# Fitting an antibody Fv to a charged helix on an NrdH-like glutaredoxin

The site on this NrdH-like glutaredoxin, from an unclassified Caudoviricetes virus, posed a problem of mixed chemistry. Basic, acidic and hydrophobic side chains lay close together on a largely helical surface, so a binder had to cover nonpolar patches while accommodating charges of both signs.

Target: MATLTVHTKSLAHCPQCDMTIKTALREGLAVDERPGIDTPEREAELVVFKTEHNLAAAPIVEARDDFGRVVDRWAGFRPDKIKEHAA

Starting Fv: VH: QITLKESGPTLVKPTQTLTLTCTFSGFSVSSPNLLVSWIRQPPGKALEWLALIRGKDKTFNNPSLKSRLTVTKDTSKNQVVLTMTNMDPVDTATYYCARIEAPPGLAYWGQGTLVTVSS VL: DIQMTQSPSSLSTSVGDRVTITCRASQGISDYLAWYQQKPGKAPKLLIYEASSLLSGVASRFSGSGSGTDFTFTISSLQPEDVATYFCQQDYGVPETFGQGTKLEIK

Every structure and every effect on binding here was a computational prediction, not a measurement. Numbering is sequential along each chain. Binder residues are marked heavy or light, and unmarked residues belong to the target.

In the starting design, the first running best, light D91 and light E96 in CDR-L3 met the basic pair K22 and R26. On the flanks, heavy R54 paired with E33 and light D31 with K83.

## Mutant 1: heavy A102E, light D31R, light D91L

The predicted effect of heavy A102E with light D31R and D91L on binding was detrimental. Light D91 had formed salt bridges with K22 and R26, light D31 had paired with K83, and heavy A102 had grazed R26 and E27. The mutant could not be placed reliably, but removing two acids that faced basic residues was a plausible cause.

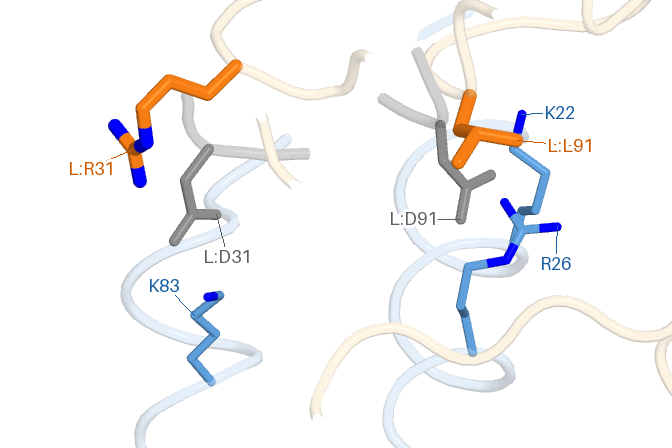
Light D91L and D31R, with old side chains in gray, new ones in orange, and target K22, R26 and K83 in blue. These views use one predicted model apiece and draw its polar contacts as dashes; the text follows the consensus of the predictions, so the two can differ.

## Mutant 2: heavy I100Q, light D91W

In the presence of heavy I100Q and light D91W, predicted binding appeared diminished. Both original residues had rested against R26, and the new arrangement was too uncertain to read. Tryptophan could not replace the aspartate's charge, although the polar glutamine in CDR-H3 may also have contributed.

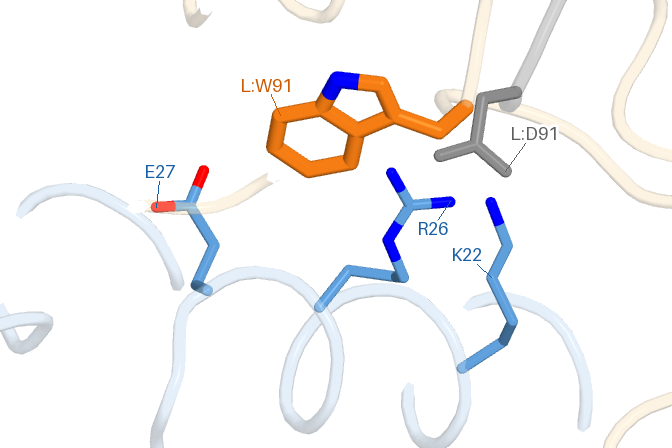
Light D91W beside target K22, R26 and E27.

## Mutant 3: heavy P32T, heavy P104K, light Y32F

When introduced together, heavy P32T, heavy P104K and light Y32F greatly improved predicted binding, and all were carried forward. In CDR-L1, light F32 covered T23, P79 and K83 as the tyrosine had. Heavy T32 gave up a faint contact with L25, while heavy K104 newly brushed R26. Heavy P103 settled against E27, and heavy F60 against I21 and K22. Removing two prolines may have let the loops adjust, but no mutation was isolated.

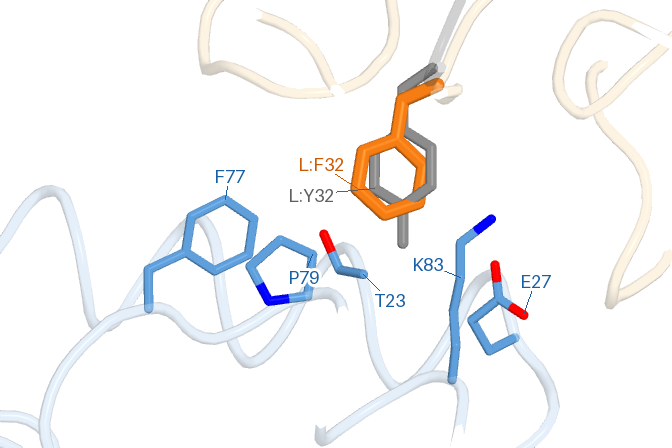
Light Y32F among target T23, E27, F77, P79 and K83.

## Mutant 4: heavy K56R, light S53T

The computed effect of heavy K56R and light S53T on binding was detrimental, and the pair was dropped. Neither position, in CDR-H2 and CDR-L2 respectively, held a steady target contact before or after. Heavy P103 lost its packing against E27, but the mutated residues offered no direct explanation.

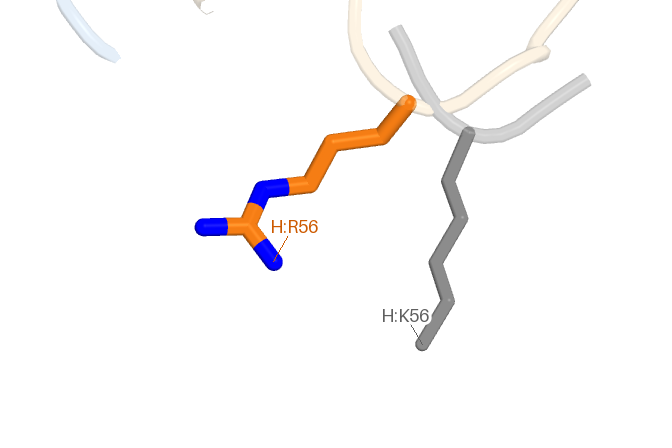
Heavy K56R, with no target residue near enough to draw.

## Mutant 5: heavy I100V, light F32K, light E96A

With heavy I100V, light F32K and light E96A present, modelled binding appeared sharply diminished. No dependable pose emerged. The mutations shortened a side chain touching R26, replaced the ring beside K83 with a like charge, and removed an acid then bridging K22 and R26. Any of these could have mattered.

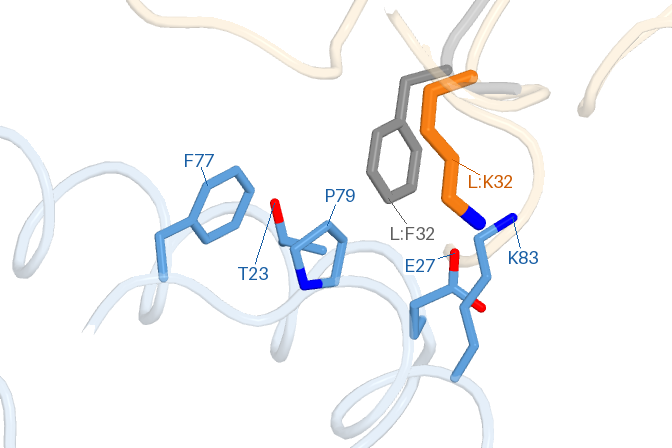
Light F32K laid onto the earlier design's pose, near target T23, E27, F77, P79 and K83.

## Mutant 6: light S30V, light P95F

Once introduced, light S30V and P95F greatly improved predicted binding, giving a new running best. Neither position contacted the target steadily in either form, so the benefit was probably indirect, perhaps through the shapes of CDR-L1 and CDR-L3. Heavy L35 and light F32 gained packing against R26, and heavy R54 paired with D18. Heavy F60 left I21 and K22, and light D91 lost a backbone hydrogen bond with K22.

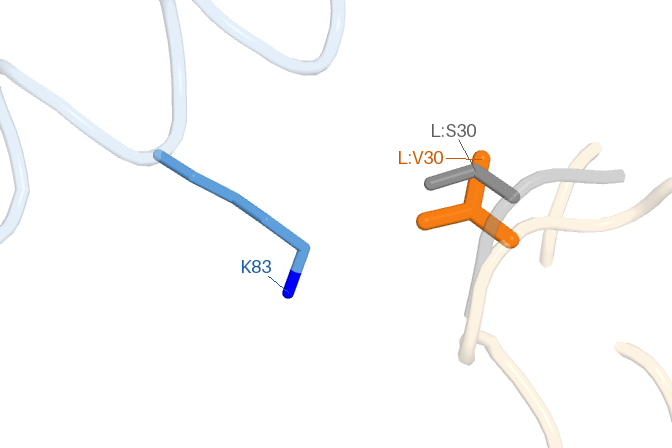
Light S30V near target K83.

## Mutant 7: heavy T32P, heavy K104P, light F32Y

The predicted effect of the reversions heavy T32P, heavy K104P and light F32Y was detrimental. Both positions 32 kept their contacts, but heavy P104 no longer brushed R26. That arginine also lost packing from heavy A102, a backbone hydrogen bond from heavy P103 and a salt bridge from light E50. A new backbone bond from light D91 apparently did not compensate, and the running best stood.

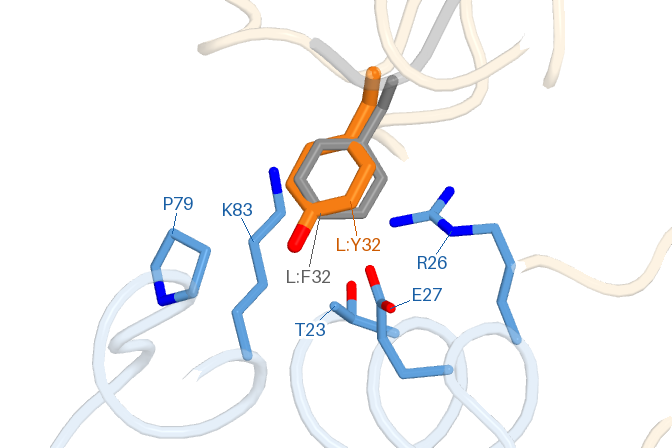
Light F32Y with target T23, R26, E27, P79 and K83.

## Mutant 8: heavy G55N, heavy K56R

In the presence of heavy G55N and K56R, predicted binding appeared enhanced, and this became the running best. Unlike the lysine, heavy R56 lay against E33 and formed a salt bridge. Heavy N55 grazed E33 as well as L25, while heavy R54 released D18 and L25. The same arginine had made no steady contact in mutant 4, so its reach may have depended on the asparagine or the intervening light mutations.

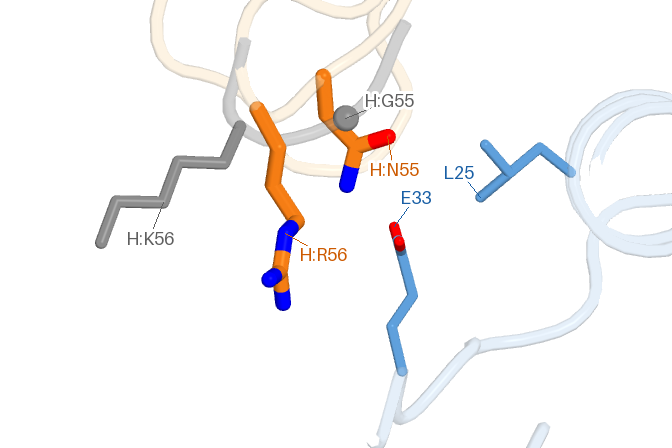
Heavy K56R and G55N beside target L25 and E33.

## Mutant 9: heavy N55G, light E50D, light V94P

When introduced into this binder, heavy N55G, light E50D and light V94P impaired predicted binding. Light D50 retained the salt bridges with R26 and K83, still close to the like charge of E27. Light P94 only skimmed M19 and K22, where valine had packed against D18 and K22. Heavy G55 no longer touched E33, and heavy P103 left E27. Looser packing seemed the likeliest cost.

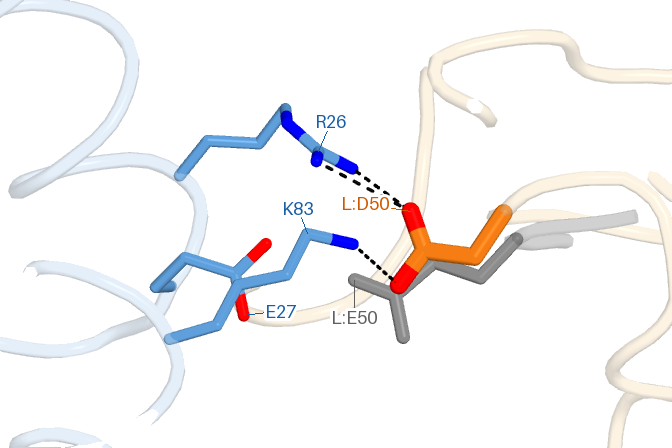
Light E50D near target R26, E27 and K83.

## Mutant 10: heavy L52D, light D91G

The modelled effect of heavy L52D and light D91G on binding was detrimental. In CDR-H2, heavy D52 traded packing against K22 for a salt bridge. Light G91 offered only a backbone hydrogen bond to R26 in place of two salt bridges, and R26 also lost its bonds with heavy P103 and light E50. The relocated acid apparently could not replace one serving both basic residues.

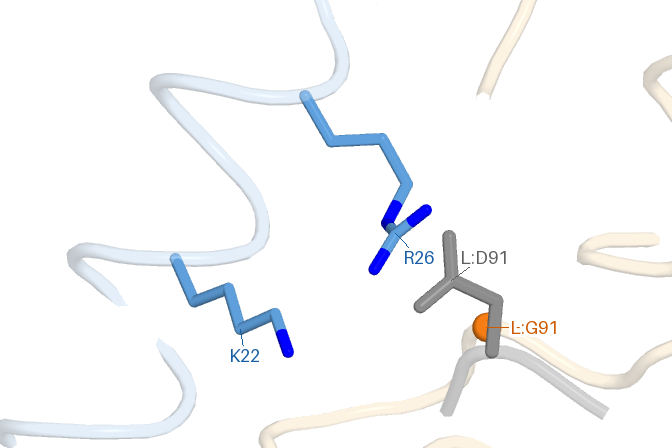
Light D91G facing target K22 and R26.

## Mutant 11: heavy K104D, light G93R

With heavy K104D and light G93R present, computed binding appeared greatly diminished. Light R93 kept the glycine's backbone hydrogen bond to K22 and added packing against M19. However, heavy D104 lost the lysine's faint touch on R26, heavy P103 lost its hold on R26 and E27, and light E50 no longer paired with R26. Either mutation might have shifted the fit.

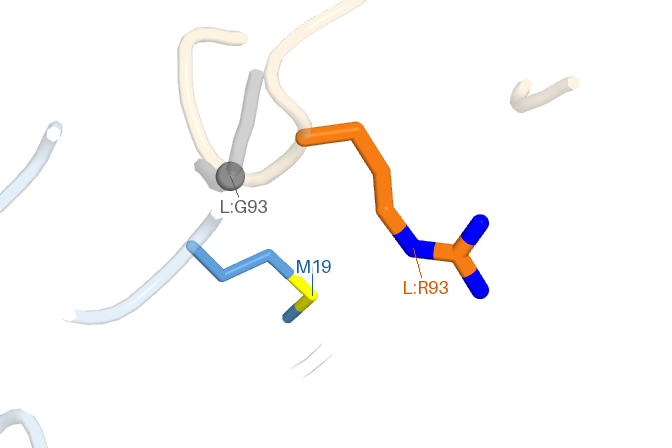
Light G93R beside target M19.

## Mutant 12: heavy L35W, heavy R54N

Introduced together, heavy L35W and R54N severely impaired predicted binding. In CDR-H1, tryptophan lay against K22 and L25, where leucine had covered L25 and R26. The shorter heavy N54 lost both the I21 packing and the E33 salt bridge. Heavy L52 and heavy P103 also lost contacts, suggesting crowding by the indole, loss of an anchor, or both.

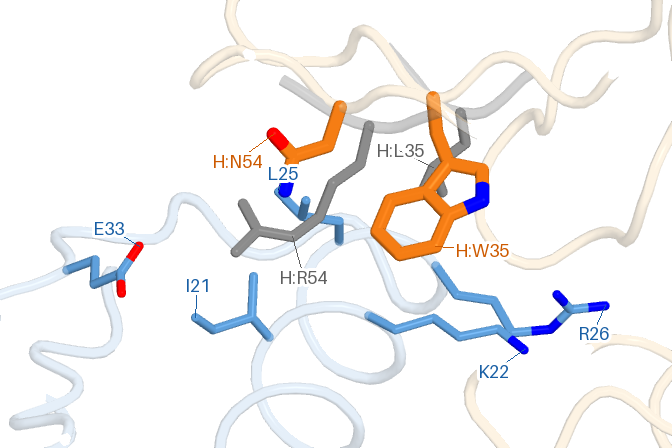
Heavy L35W and R54N with target I21, K22, L25, R26 and E33.

## Mutant 13: heavy R56G, heavy K104E, light F32Y

The predicted effect of heavy R56G, heavy K104E and light F32Y was roughly neutral, and none was kept. Heavy G56 abandoned E33, while heavy E104 brushed R26 as lysine had. Light Y32 exchanged R26 and P79 for packing and a hydrogen bond with E27, and light E96 lost its K22 salt bridge. Either gains offset losses, or the second arginine on E33 contributed little.

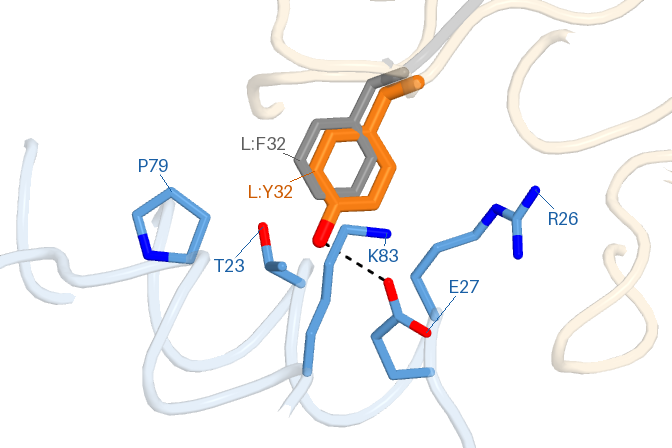
Light F32Y amid target T23, R26, E27, P79 and K83.

## Mutant 14: heavy L35V, light F32Y

In the presence of heavy L35V and light F32Y, predicted binding appeared diminished. The smaller heavy V35 still reached L25, and light Y32 again hydrogen-bonded to E27, but both positions stopped packing against R26. The tyrosine had been tolerated in mutant 13, which cast suspicion on the valine without isolating it.

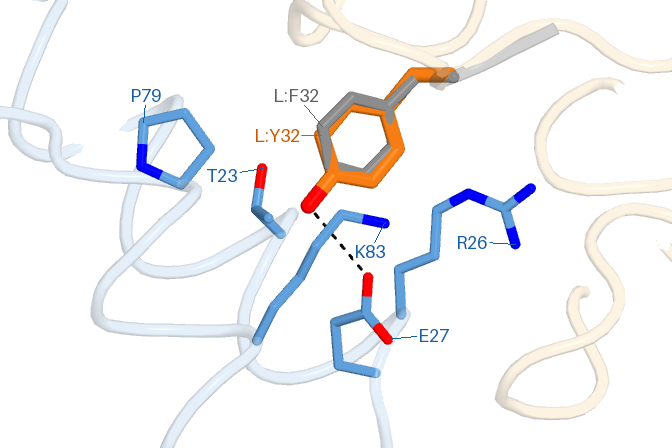
Light F32Y shown with target T23, R26, E27, P79 and K83.

## Mutant 15: heavy N55Y, light G93Q

When introduced into the running best, heavy N55Y and light G93Q strongly impaired modelled binding. Heavy Y55 replaced faint contacts at L25 and E33 with packing against V31 and a hydrogen bond to its backbone. Light Q93 preserved the backbone bond to K22. Heavy P103 again lost R26 and E27, so the added peripheral contacts may have come at the expense of central ones.

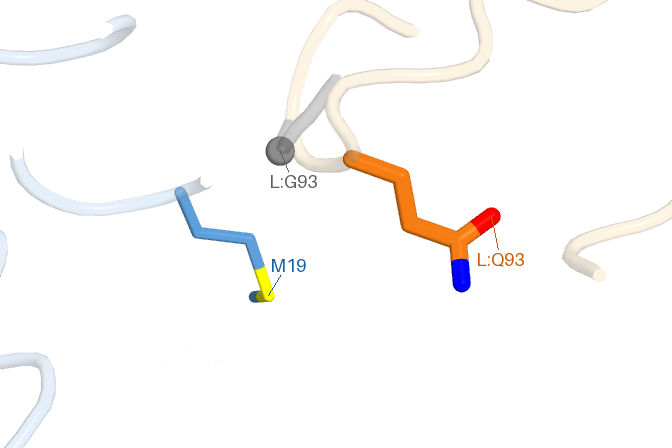
Light G93Q next to target M19.

## What this target wants from a binder

The overall best was mutant 8, predicted to bind far better than the start. It carried heavy P32T, G55N, K56R and P104K, with light S30V, Y32F and P95F.

Final Fv: VH: QITLKESGPTLVKPTQTLTLTCTFSGFSVSSTNLLVSWIRQPPGKALEWLALIRNRDKTFNNPSLKSRLTVTKDTSKNQVVLTMTNMDPVDTATYYCARIEAPKGLAYWGQGTLVTVSS VL: DIQMTQSPSSLSTSVGDRVTITCRASQGIVDFLAWYQQKPGKAPKLLIYEASSLLSGVASRFSGSGSGTDFTFTISSLQPEDVATYFCQQDYGVFETFGQGTKLEIK

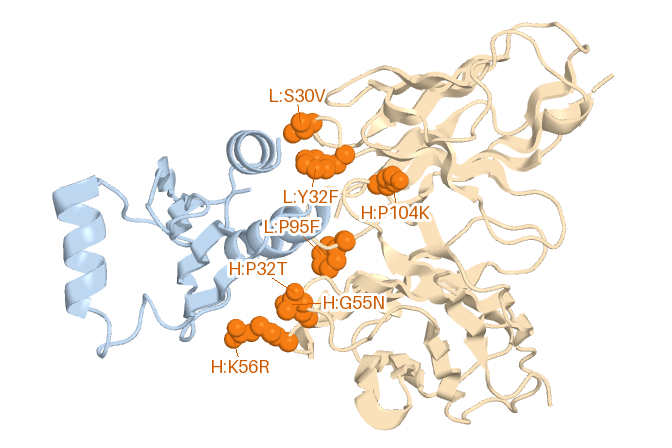
The final complex, with the target in pale blue, the binder in pale orange, and side chains that differ from the start as orange spheres.

The predictions favored acids facing the target's basic residues: light D91 at K22 and R26, light E96 at K22, light E50 at R26 and K83, and light D31 at K83. Around them, they favored medium aliphatic side chains at heavy 35, heavy 52 and light 94, and an aromatic ring at light 32. Heavy R54 and heavy R56 supplied positive charge at E33, although the latter seemed dispensable in one combination.

The fit of CDR-H3 was a recurring signal, as every mutant seen to lose a heavy P103 contact with R26 or E27 fared worse. The predictions also disfavored combinations that removed light D91 or heavy R54, resized heavy L35, or put a long side chain at light 93. Because mutations always came in groups, these preferences remained inferences. Overall, the predictions favored keeping R26 enclosed and its charge paired over adding contacts at the rim.